Antibody Fv variants against a DUF86 domain-containing protein

The target is a DUF86 domain-containing protein from Actinomycetota: MTASRDDRLRRRLRDLQRFADDAAYTVELGAAAYLEDSSYGRVLRNNGRHIVVQVATVVEKLPPEFKAEYPDVDWVAIGRMRNLIAHHYDNVDDRLVFAALQRRIPALIERLFRDNGAS

The starting Fv, with heavy (HC) and light (LC) chains each numbered sequentially: VH: QVQLVQSGAEVKKPGASVKVSCKASGYTYIRQGFNWVRQAPGQGLEWMGWIAPRFGSADYAQKVQGRVTMTADTSTSTAYMDLRSLRSDDTAVYYCARARRRYYFGPMEVWGQGTTVTVSS VL: DIVMTQTPLSLSVTPGQPASISCKSSQSFEDDFVGTMVYWYLQKPGQPPQLLIYEASNRASGVPDRFSGSGSGTDFTLKISRVEAEDVGIYYCMQDLVLPATFGQGTKVEIK

Folding the sequences together gives this model.
């Protein structure tokens, strides 16, 4: 149903905005805290890894026709972010996870919402 | 239009401190971090650190670790870089720089005009 | 710290001719799932730096299409297809994948 499909797309885009806000919050707490060898650092890193998984999961569910409207977005690279966590568990480089929170996720949101005027 | 305006030139003696300000204006999104970059006369660019204004968290380059404090006042949209125990090799132009776009914390797209700090005996 | 090494350090170019600047990193950026975090800046005489290229190959807003960036791994290149008088200045590559952010030594470009 067209209305139901439009509702699901709208909800997924709002989820991406929320995850981008969570990423920004995490980055604003600082790289030093994020990478600290402590319980606090571990909580932040678990949160950061989870945000990456959530973004990749929502992106996977976006309709192919929607993704086709944004050929300049590297959808493959975003999917690989999830693989960093899920498939390379023992070799997770949390500096790269932090960089994804700082750069890749905000860049995606900026691109998707700039053209819609939703910004 | 977005811009960063820095405080004026400073002349200091070795052992003193300097505090450079960087006021942001024209931003609708105010959470971007402030980077600080310096340039000694005839030399290249050197990143000194970053301050995230919301919680005041900062990351510093090792070379200045222990001598620098970066702060931000979100109510006035102003960041500060306080460099202590000045040495002659701290003579440089000090720049603040920020991203422009919403949710983009990375590239230094907007630069202040620079603040010349001269440390001489 | 990641070292960014630029070559050449100085470049004298006839107007209208191409220019190419190399930047080599001491650590690979082959992990492309976070983006290639290499940037190019131009500092014109008496001015602050200005961003030209972000994430290795993307032109910043307002940058003419005669500027292009490329590269991966440890090797990155800025090209100017036709150098103009306004392109004079010092060009810096920079990385911010791993803090601290680090710049190359700079390449001075001048018109002969």
């Amino acid at each position: 149903m067209t209305a139901s499909r439009d509702d699901r797309l709208r909800r997924r885009l709002r989820d991406l905005q929320r995850f981008a806000d969570d990423a920004a919050y995490t980055v604003e707490l600082g790289a030093a805290a994020y990478l600290e060898d402590s319980s606090y650092g571990r909580v932040l890193r678990n949160n950061g890894r989870h945000i990456v998984v959530q973004v990749a999961t929502v992106v996977e569910k976006l309709p192919p026709e929607f993704k086709a409207e944004y050929p300049d977005v590297d959808w493959v690279a975003i999917g690989r972010m999830r693989n960093l966590i899920a498939h390379h568990y023992d070799n997770v480089d949390d500096r790269l996870v932090f960089a994804a929170l700082q750069r890749r996720i905000p860049a995606l949101i900026e691109r998707l919402f700039r053209d819609n005027g939703a910004s | 239009q977005v811009q960063l305006v820095q405080s004026g030139a400073e002349v200091k003696k070795p052992g003193a401190s300097v505090k450079v300000s960087c006021k942001a204006s024209g931003y609708t999104y105010i959470r971007q971090g402030f980077n600080w970059v310096r340039q000694a006369p005839g030399q290249g660019l050197e990143w000194m650190g970053w301050i995230a204004p919301r919680f005041g968290s900062a990351d510093y380059a090792q070379k200045v670790q222990g001598r620098v404090t970066m702060t931000a006042d979100t109510s006035t949209s102003t960041a500060y870089m306080d460099l202590r125990s000045l040495r002659s090799d701290d003579t440089a132009v000090y720049y603040c720089a920020r991203a422009r776009r919403r949710y983009y914390f990375g590239p230094m797209e907007v630069w202040g005009q620079g603040t010349t700090v001269t440390v001489s005996s | 710290d990641i070292v960014m090494t630029q070559t050449p350090l100085s470049l004298s170019v006839t107007p209208g001719q191409p220019a190419s600047i190399s930047c080599k990193s001491s650590q690979s950026f082959e992990d492309d799932f976070v983006g290639t975090m290499v940037y190019w800046y131009l500092q014109k005489p008496g001015q602050p730096p200005q961003l030209l290229i972000y994430e290795a190959s993307n032109r910043a807003s307002g940058v003419p299409d005669r500027f292009s960036g490329s590269g991966s791994g440890t090797d990155f290149t800025l090209k100017i297809s036709r150098v103009e008088a306004e392109d004079v200045g010092i060009y810096y590559c920079m990385q911010d994948l791993v803090l601290p952010a680090t710049f190359g030594q700079g390449t001075k470009v001048e018109i002969k």

The structures and binding effects described here may be plausible, but all are computed and none is measured.

1. HC F55Y + LC G35I scores far below the starting design, which remains the running best. HC Phe55 normally lies against target Tyr25, Glu28 and Leu29, while LC Gly35 just grazes target Arg104. The mutant cannot be placed reliably on the target, so there are no new contacts to compare. The added hydroxyl may fit poorly, or a branched isoleucine may crowd a loop that needs glycine, but the pair does not separate these possibilities.

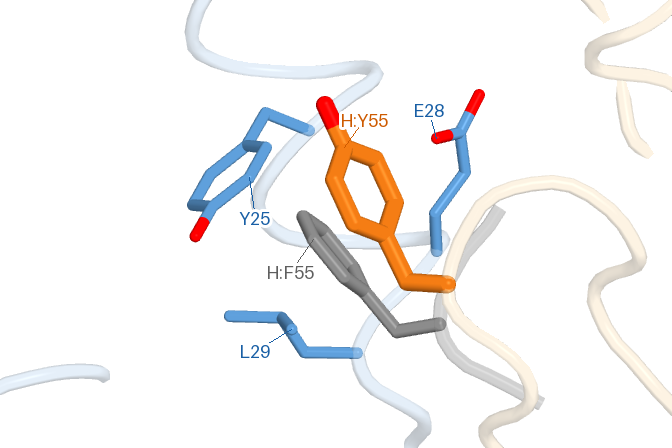
HC F55Y, with the old side chain in gray, the new one in orange, and target Tyr25, Glu28 and Leu29 in blue. Only one of the repeated predictions is pictured each time, with dashes for its possible hydrogen bonds; only those that persist from model to model count as bonds in the text.

2. With HC Y104F + LC D31N, predicted affinity is higher, and this mutant becomes the running best. HC Tyr104 only brushes target Pro106 and Ala107, whereas phenylalanine settles against both and against Glu110. Without a hydroxyl to keep solvated, the ring is probably easier to bury. LC residue 31 loses its charge but keeps its contact with target Leu96. Elsewhere, HC Arg101 gains a salt bridge to target Glu110 and LC Phe33 reaches target Ile85 and Val97, although LC Val34 leaves Leu96. Either replacement could be responsible for the gain.

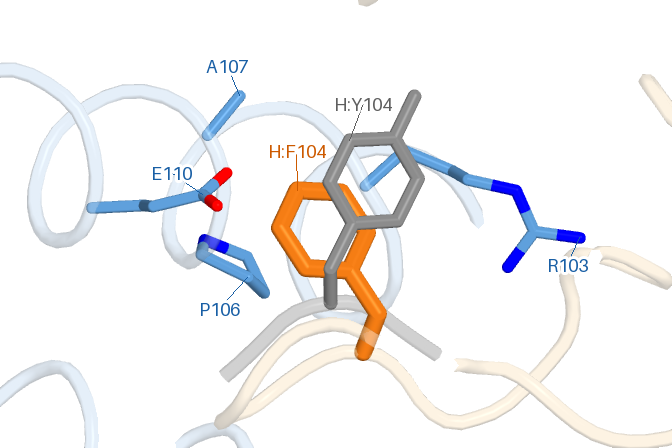
HC Y104F beside target Arg103, Pro106, Ala107 and Glu110.

3. HC R102Y + LC L99S scores far above the running best, and both replacements carry forward. HC Arg102 has no stable partner at this stage, but tyrosine lies against target Ile109, Glu110 and Phe113, a largely hydrophobic helical patch that should suit an aromatic ring. LC Ser99 makes marginal contact with target Arg103, where leucine has no lasting contact. The Fv also shifts: HC Arg100 forms a salt bridge with target Glu110, and HC Arg31 trades target Glu28 for Asp21. The tyrosine offers the more obvious explanation, though it is not tested alone.

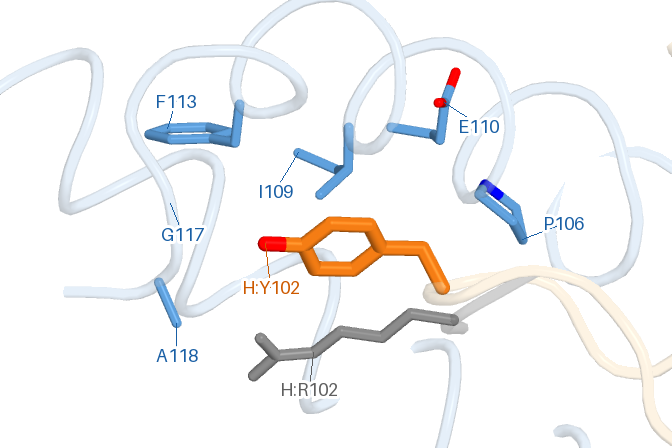
HC R102Y with nearby target residues including Pro106, Ile109, Glu110 and Phe113.

4. For HC Y103V + LC Y54N, predicted affinity is much lower, and neither replacement is kept. HC Tyr103 covers target Ala107 and Glu110, while the smaller valine reaches only Glu110. LC Tyr54, a framework residue, hydrogen-bonds to target Glu110 and Arg114, and asparagine keeps neither bond, presumably because it is too short. HC Arg100 also loses its salt bridge to Glu110. New bridges from HC Arg31 and Arg101 apparently do not make up for these losses.

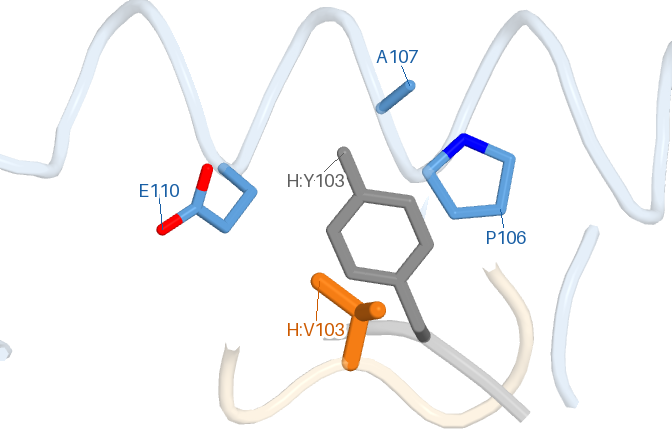
HC Y103V next to target Pro106, Ala107 and Glu110.

5. HC R31K scores about level with the running best, so arginine stays. Arg31 forms a salt bridge with target Asp21, whereas lysine merely skims target Glu28. Losing the bridge at so little cost suggests that it contributes little, as is common for ion pairs near solvent. Both side chains are positive, so this does not test whether the charge itself matters.

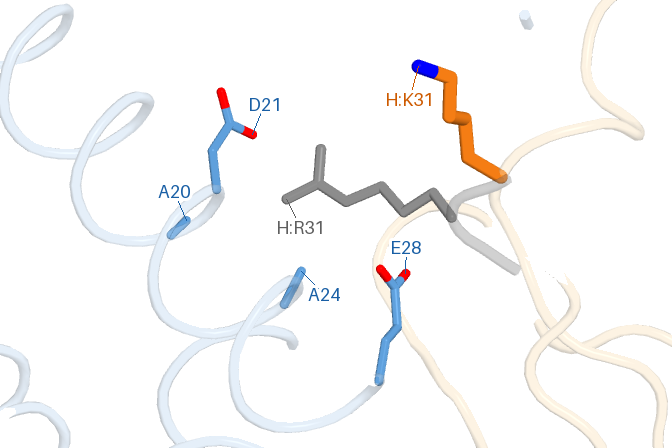
HC R31K among target Ala20, Asp21, Ala24 and Glu28.

6. HC R54K + HC Y103V falls far below the running best and is set aside. HC Arg54 rests on target Tyr25 and forms a salt bridge with Glu28, and HC Tyr103 sits on target Ala107 and Glu110. The mutant yields no trustworthy bound structure. Lysine keeps the charge but lacks arginine's flat guanidinium group, and valine removes a ring. Y103V now appears in two poorly scoring mutants, which casts suspicion on it without isolating it.

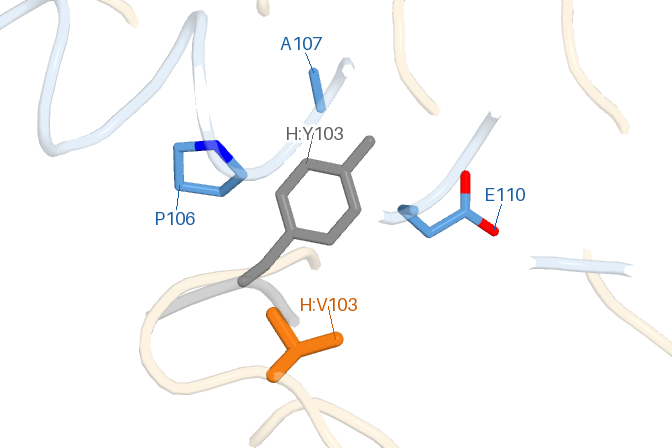
HC Y103V laid onto the earlier design's pose, with target Pro106, Ala107 and Glu110.

7. HC F55Y + HC Y102A gives much lower predicted affinity, leaving the running best unchanged. Again, the binding orientation is too uncertain to read contacts from. Alanine could hardly cover target Ile109, Glu110 and Phe113 as HC Tyr102 does. However, F55Y, which alters the ring facing target Tyr25, Glu28 and Leu29, is also present in the first mutant, so either replacement or both may do the damage.

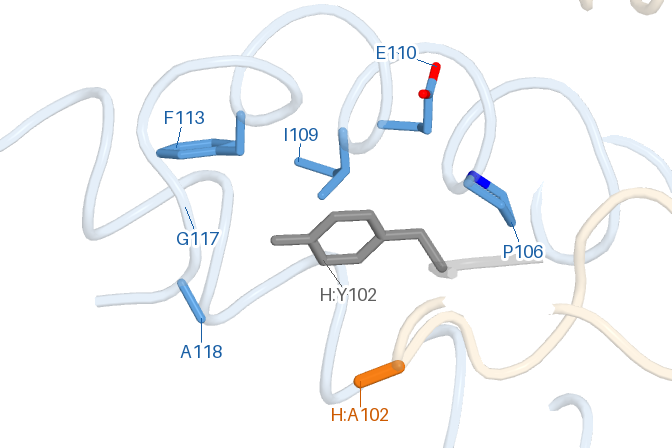
HC Y102A superimposed on the earlier design's pose, near target Pro106, Ile109, Glu110 and Phe113.

8. HC M108L scores above the running best and takes its place. Neither methionine nor leucine at this CDR-H3 position makes lasting contact with the target, and the only new contact is between HC Trp50 and target Val27. Direct contacts therefore do not explain the gain. The less flexible leucine may adjust packing within the Fv and so help position the binding loops.

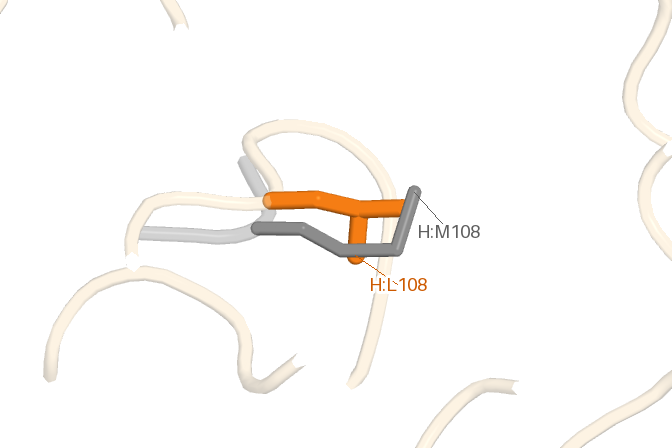
HC M108L, with no target residue close enough to be drawn.

9. With HC I30D, predicted affinity is essentially unchanged, and isoleucine is retained. Neither side chain engages the target consistently. That probably explains why a swap as drastic as hydrophobic to acidic is tolerated, even within CDR-H1.

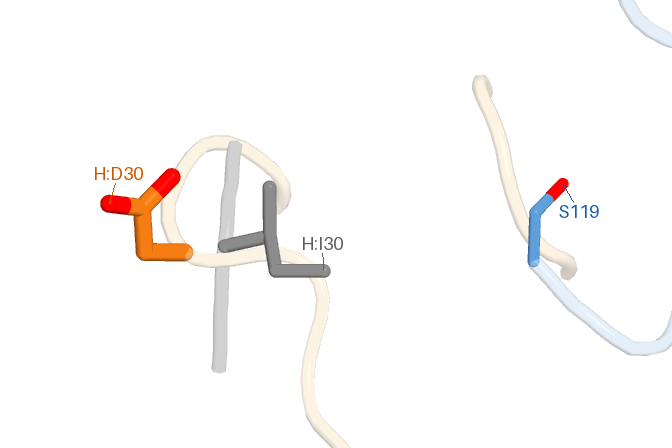
HC I30D with target Ser119.

10. HC R100G scores far below the running best and is dropped. Arg100 lies along target Glu110 and pairs with its charge, despite sitting near the positive target Arg114. Glycine leaves only a glancing contact with Glu110. Further away, HC Trp50 loses target Val27 and HC Phe104 loses target Pro106, while HC Tyr102 picks up a hydrogen bond to target Gln17. This single replacement suggests that Arg100 both holds Glu110 and helps seat the rest of the interface.

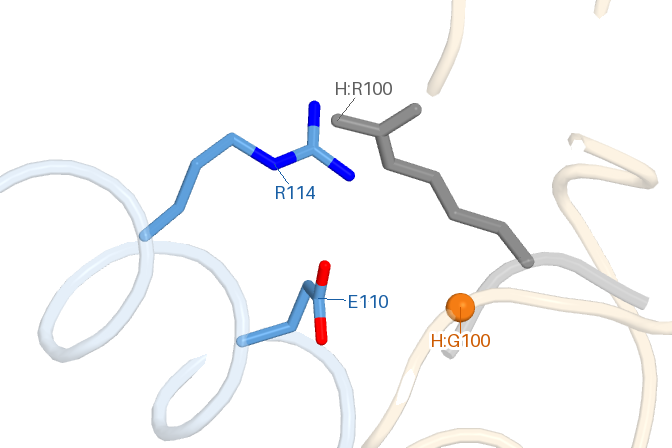
HC R100G facing target Glu110 and Arg114.

11. Predicted affinity is much lower for HC R101G, so Arg101 stays. The arginine touches only target Ser119, at the end of the chain, and glycine scarcely meets target Glu110. That local change seems too small for the outcome. HC Tyr102, however, moves off target Phe113 and onto Pro106, and HC Trp50 loses target Val27. Glycine may loosen CDR-H3 enough to displace the neighboring ring.

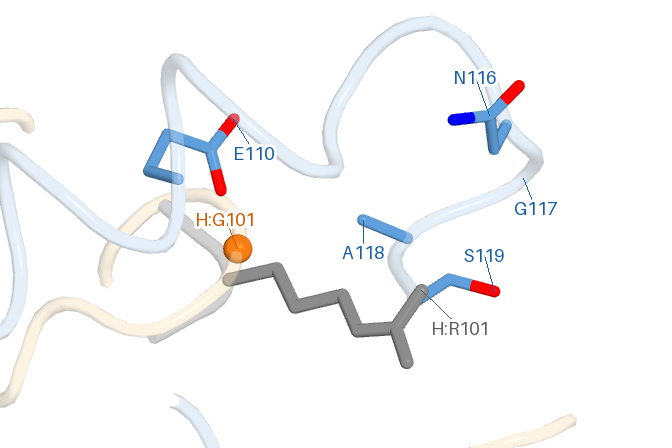
HC R101G with target Glu110 and the stretch from Asn116 to Ser119.

12. HC R100S + HC F104Y lands far below the running best and is not carried forward. Serine loses the salt bridge to target Glu110 and hardly reaches that residue. In the running best, HC Phe104 now sits against target Ala24, Val27 and Pro106, and tyrosine keeps only the first two. HC Tyr102 also lets go of target Glu110 and Phe113. Losing Arg100 could be sufficient, given the glycine result, so the cost of the hydroxyl is uncertain.

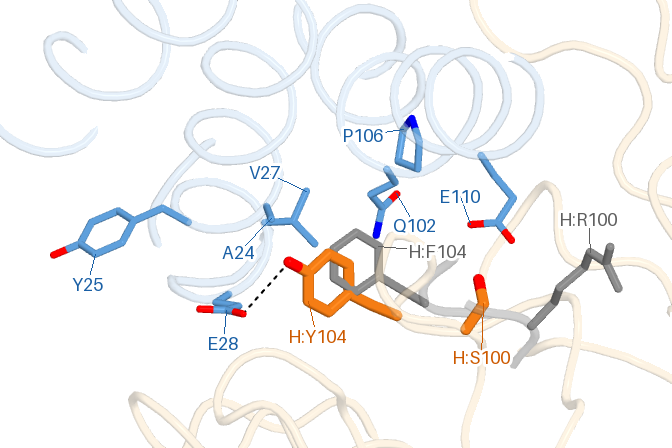
HC R100S + HC F104Y with target residues including Ala24, Val27, Pro106 and Glu110.

13. For HC R100P + LC N31D, predicted affinity is much lower, and the running best stands. Proline still rests against target Glu110 but cannot pair with its charge, and it constrains the backbone. LC Asn31 makes a backbone hydrogen bond with target Arg104, whereas aspartate only grazes Arg104 and Leu96. The LC reversion may contribute, but the glycine, serine and proline mutants at HC position 100 all lack the salt bridge, making its loss a plausible common cause.

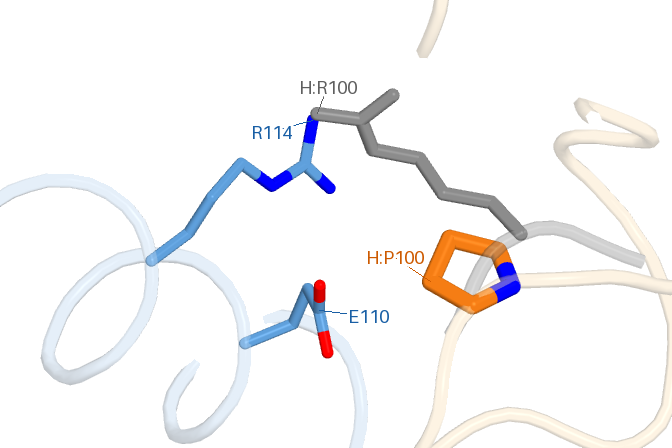
HC R100P beside target Glu110 and Arg114.

14. HC R54Q scores below the running best, so arginine is kept. Arg54 lies against target Tyr25 and Glu28 and forms a salt bridge with the latter. Neutral, shorter glutamine makes only faint contact with either, and HC Trp50 loses target Val27. Both charge and reach probably matter here.

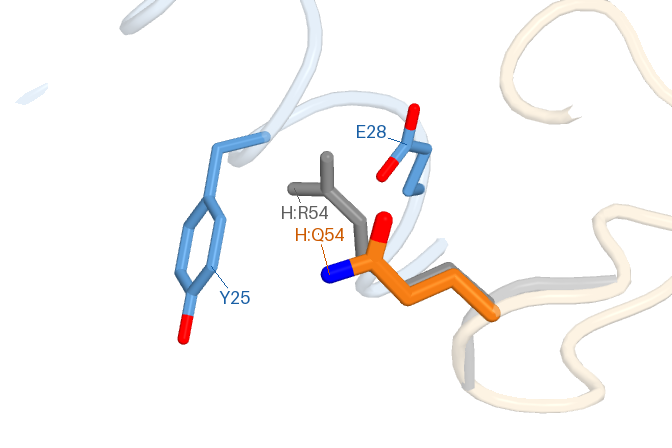
HC R54Q next to target Tyr25 and Glu28.

The best design overall is mutant 8, which carries HC R102Y + HC Y104F + HC M108L + LC D31N + LC L99S. It has a confidently modelled interface and much higher predicted affinity than the start. Its sequence is: VH: QVQLVQSGAEVKKPGASVKVSCKASGYTYIRQGFNWVRQAPGQGLEWMGWIAPRFGSADYAQKVQGRVTMTADTSTSTAYMDLRSLRSDDTAVYYCARARRYYFFGPLEVWGQGTTVTVSS VL: DIVMTQTPLSLSVTPGQPASISCKSSQSFENDFVGTMVYWYLQKPGQPPQLLIYEASNRASGVPDRFSGSGSGTDFTLKISRVEAEDVGIYYCMQDLVSPATFGQGTKVEIK

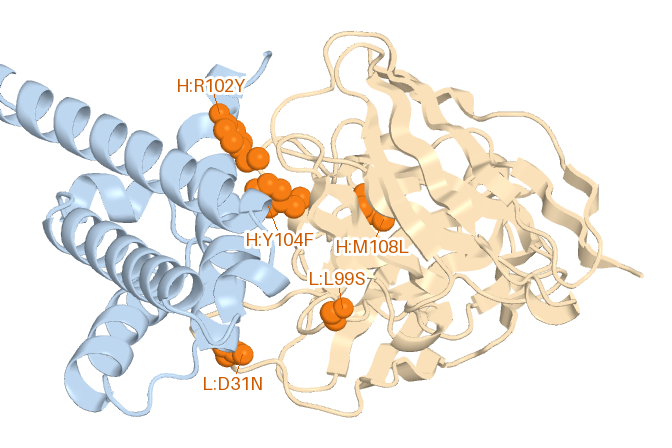
The whole final complex, with the target in pale blue, the Fv in pale orange and the side chains that differ from the start as orange spheres.

Against this target, the predictions favor a CDR-H3 that combines arginines with a run of aromatic rings. HC Arg100 pairs with target Glu110, and HC Arg101 appears to support the loop. HC Tyr102 covers target Ile109, Glu110 and Phe113, HC Tyr103 covers Ala107 and Glu110, HC Phe104 spans Ala24, Val27 and Pro106, and HC Phe105 meets Gln102 and Arg103. In CDR-H2, they favor HC Arg54 and Phe55 against target Tyr25 and Glu28.

The modelled light chain adds hydrogen bonds from LC Asn31 and Tyr54 to target Arg104 and Arg114, respectively. LC Phe33 fills the hydrophobic patch around target Met81, Leu84 and Leu96, and LC Asp32 and Asp96 pair with target Arg80 and Arg103, although these three LC positions are never varied.

HC position 30 tolerates aspartate, and HC position 31 tolerates lysine. The predictions argue most directly against glycine at HC 100 or 101 and glutamine at HC 54. On the weaker evidence of paired replacements, they also discourage serine or proline at HC 100, shrinking HC Tyr102, HC Tyr103 or LC Tyr54, and adding a hydroxyl to HC Phe55 or Phe104.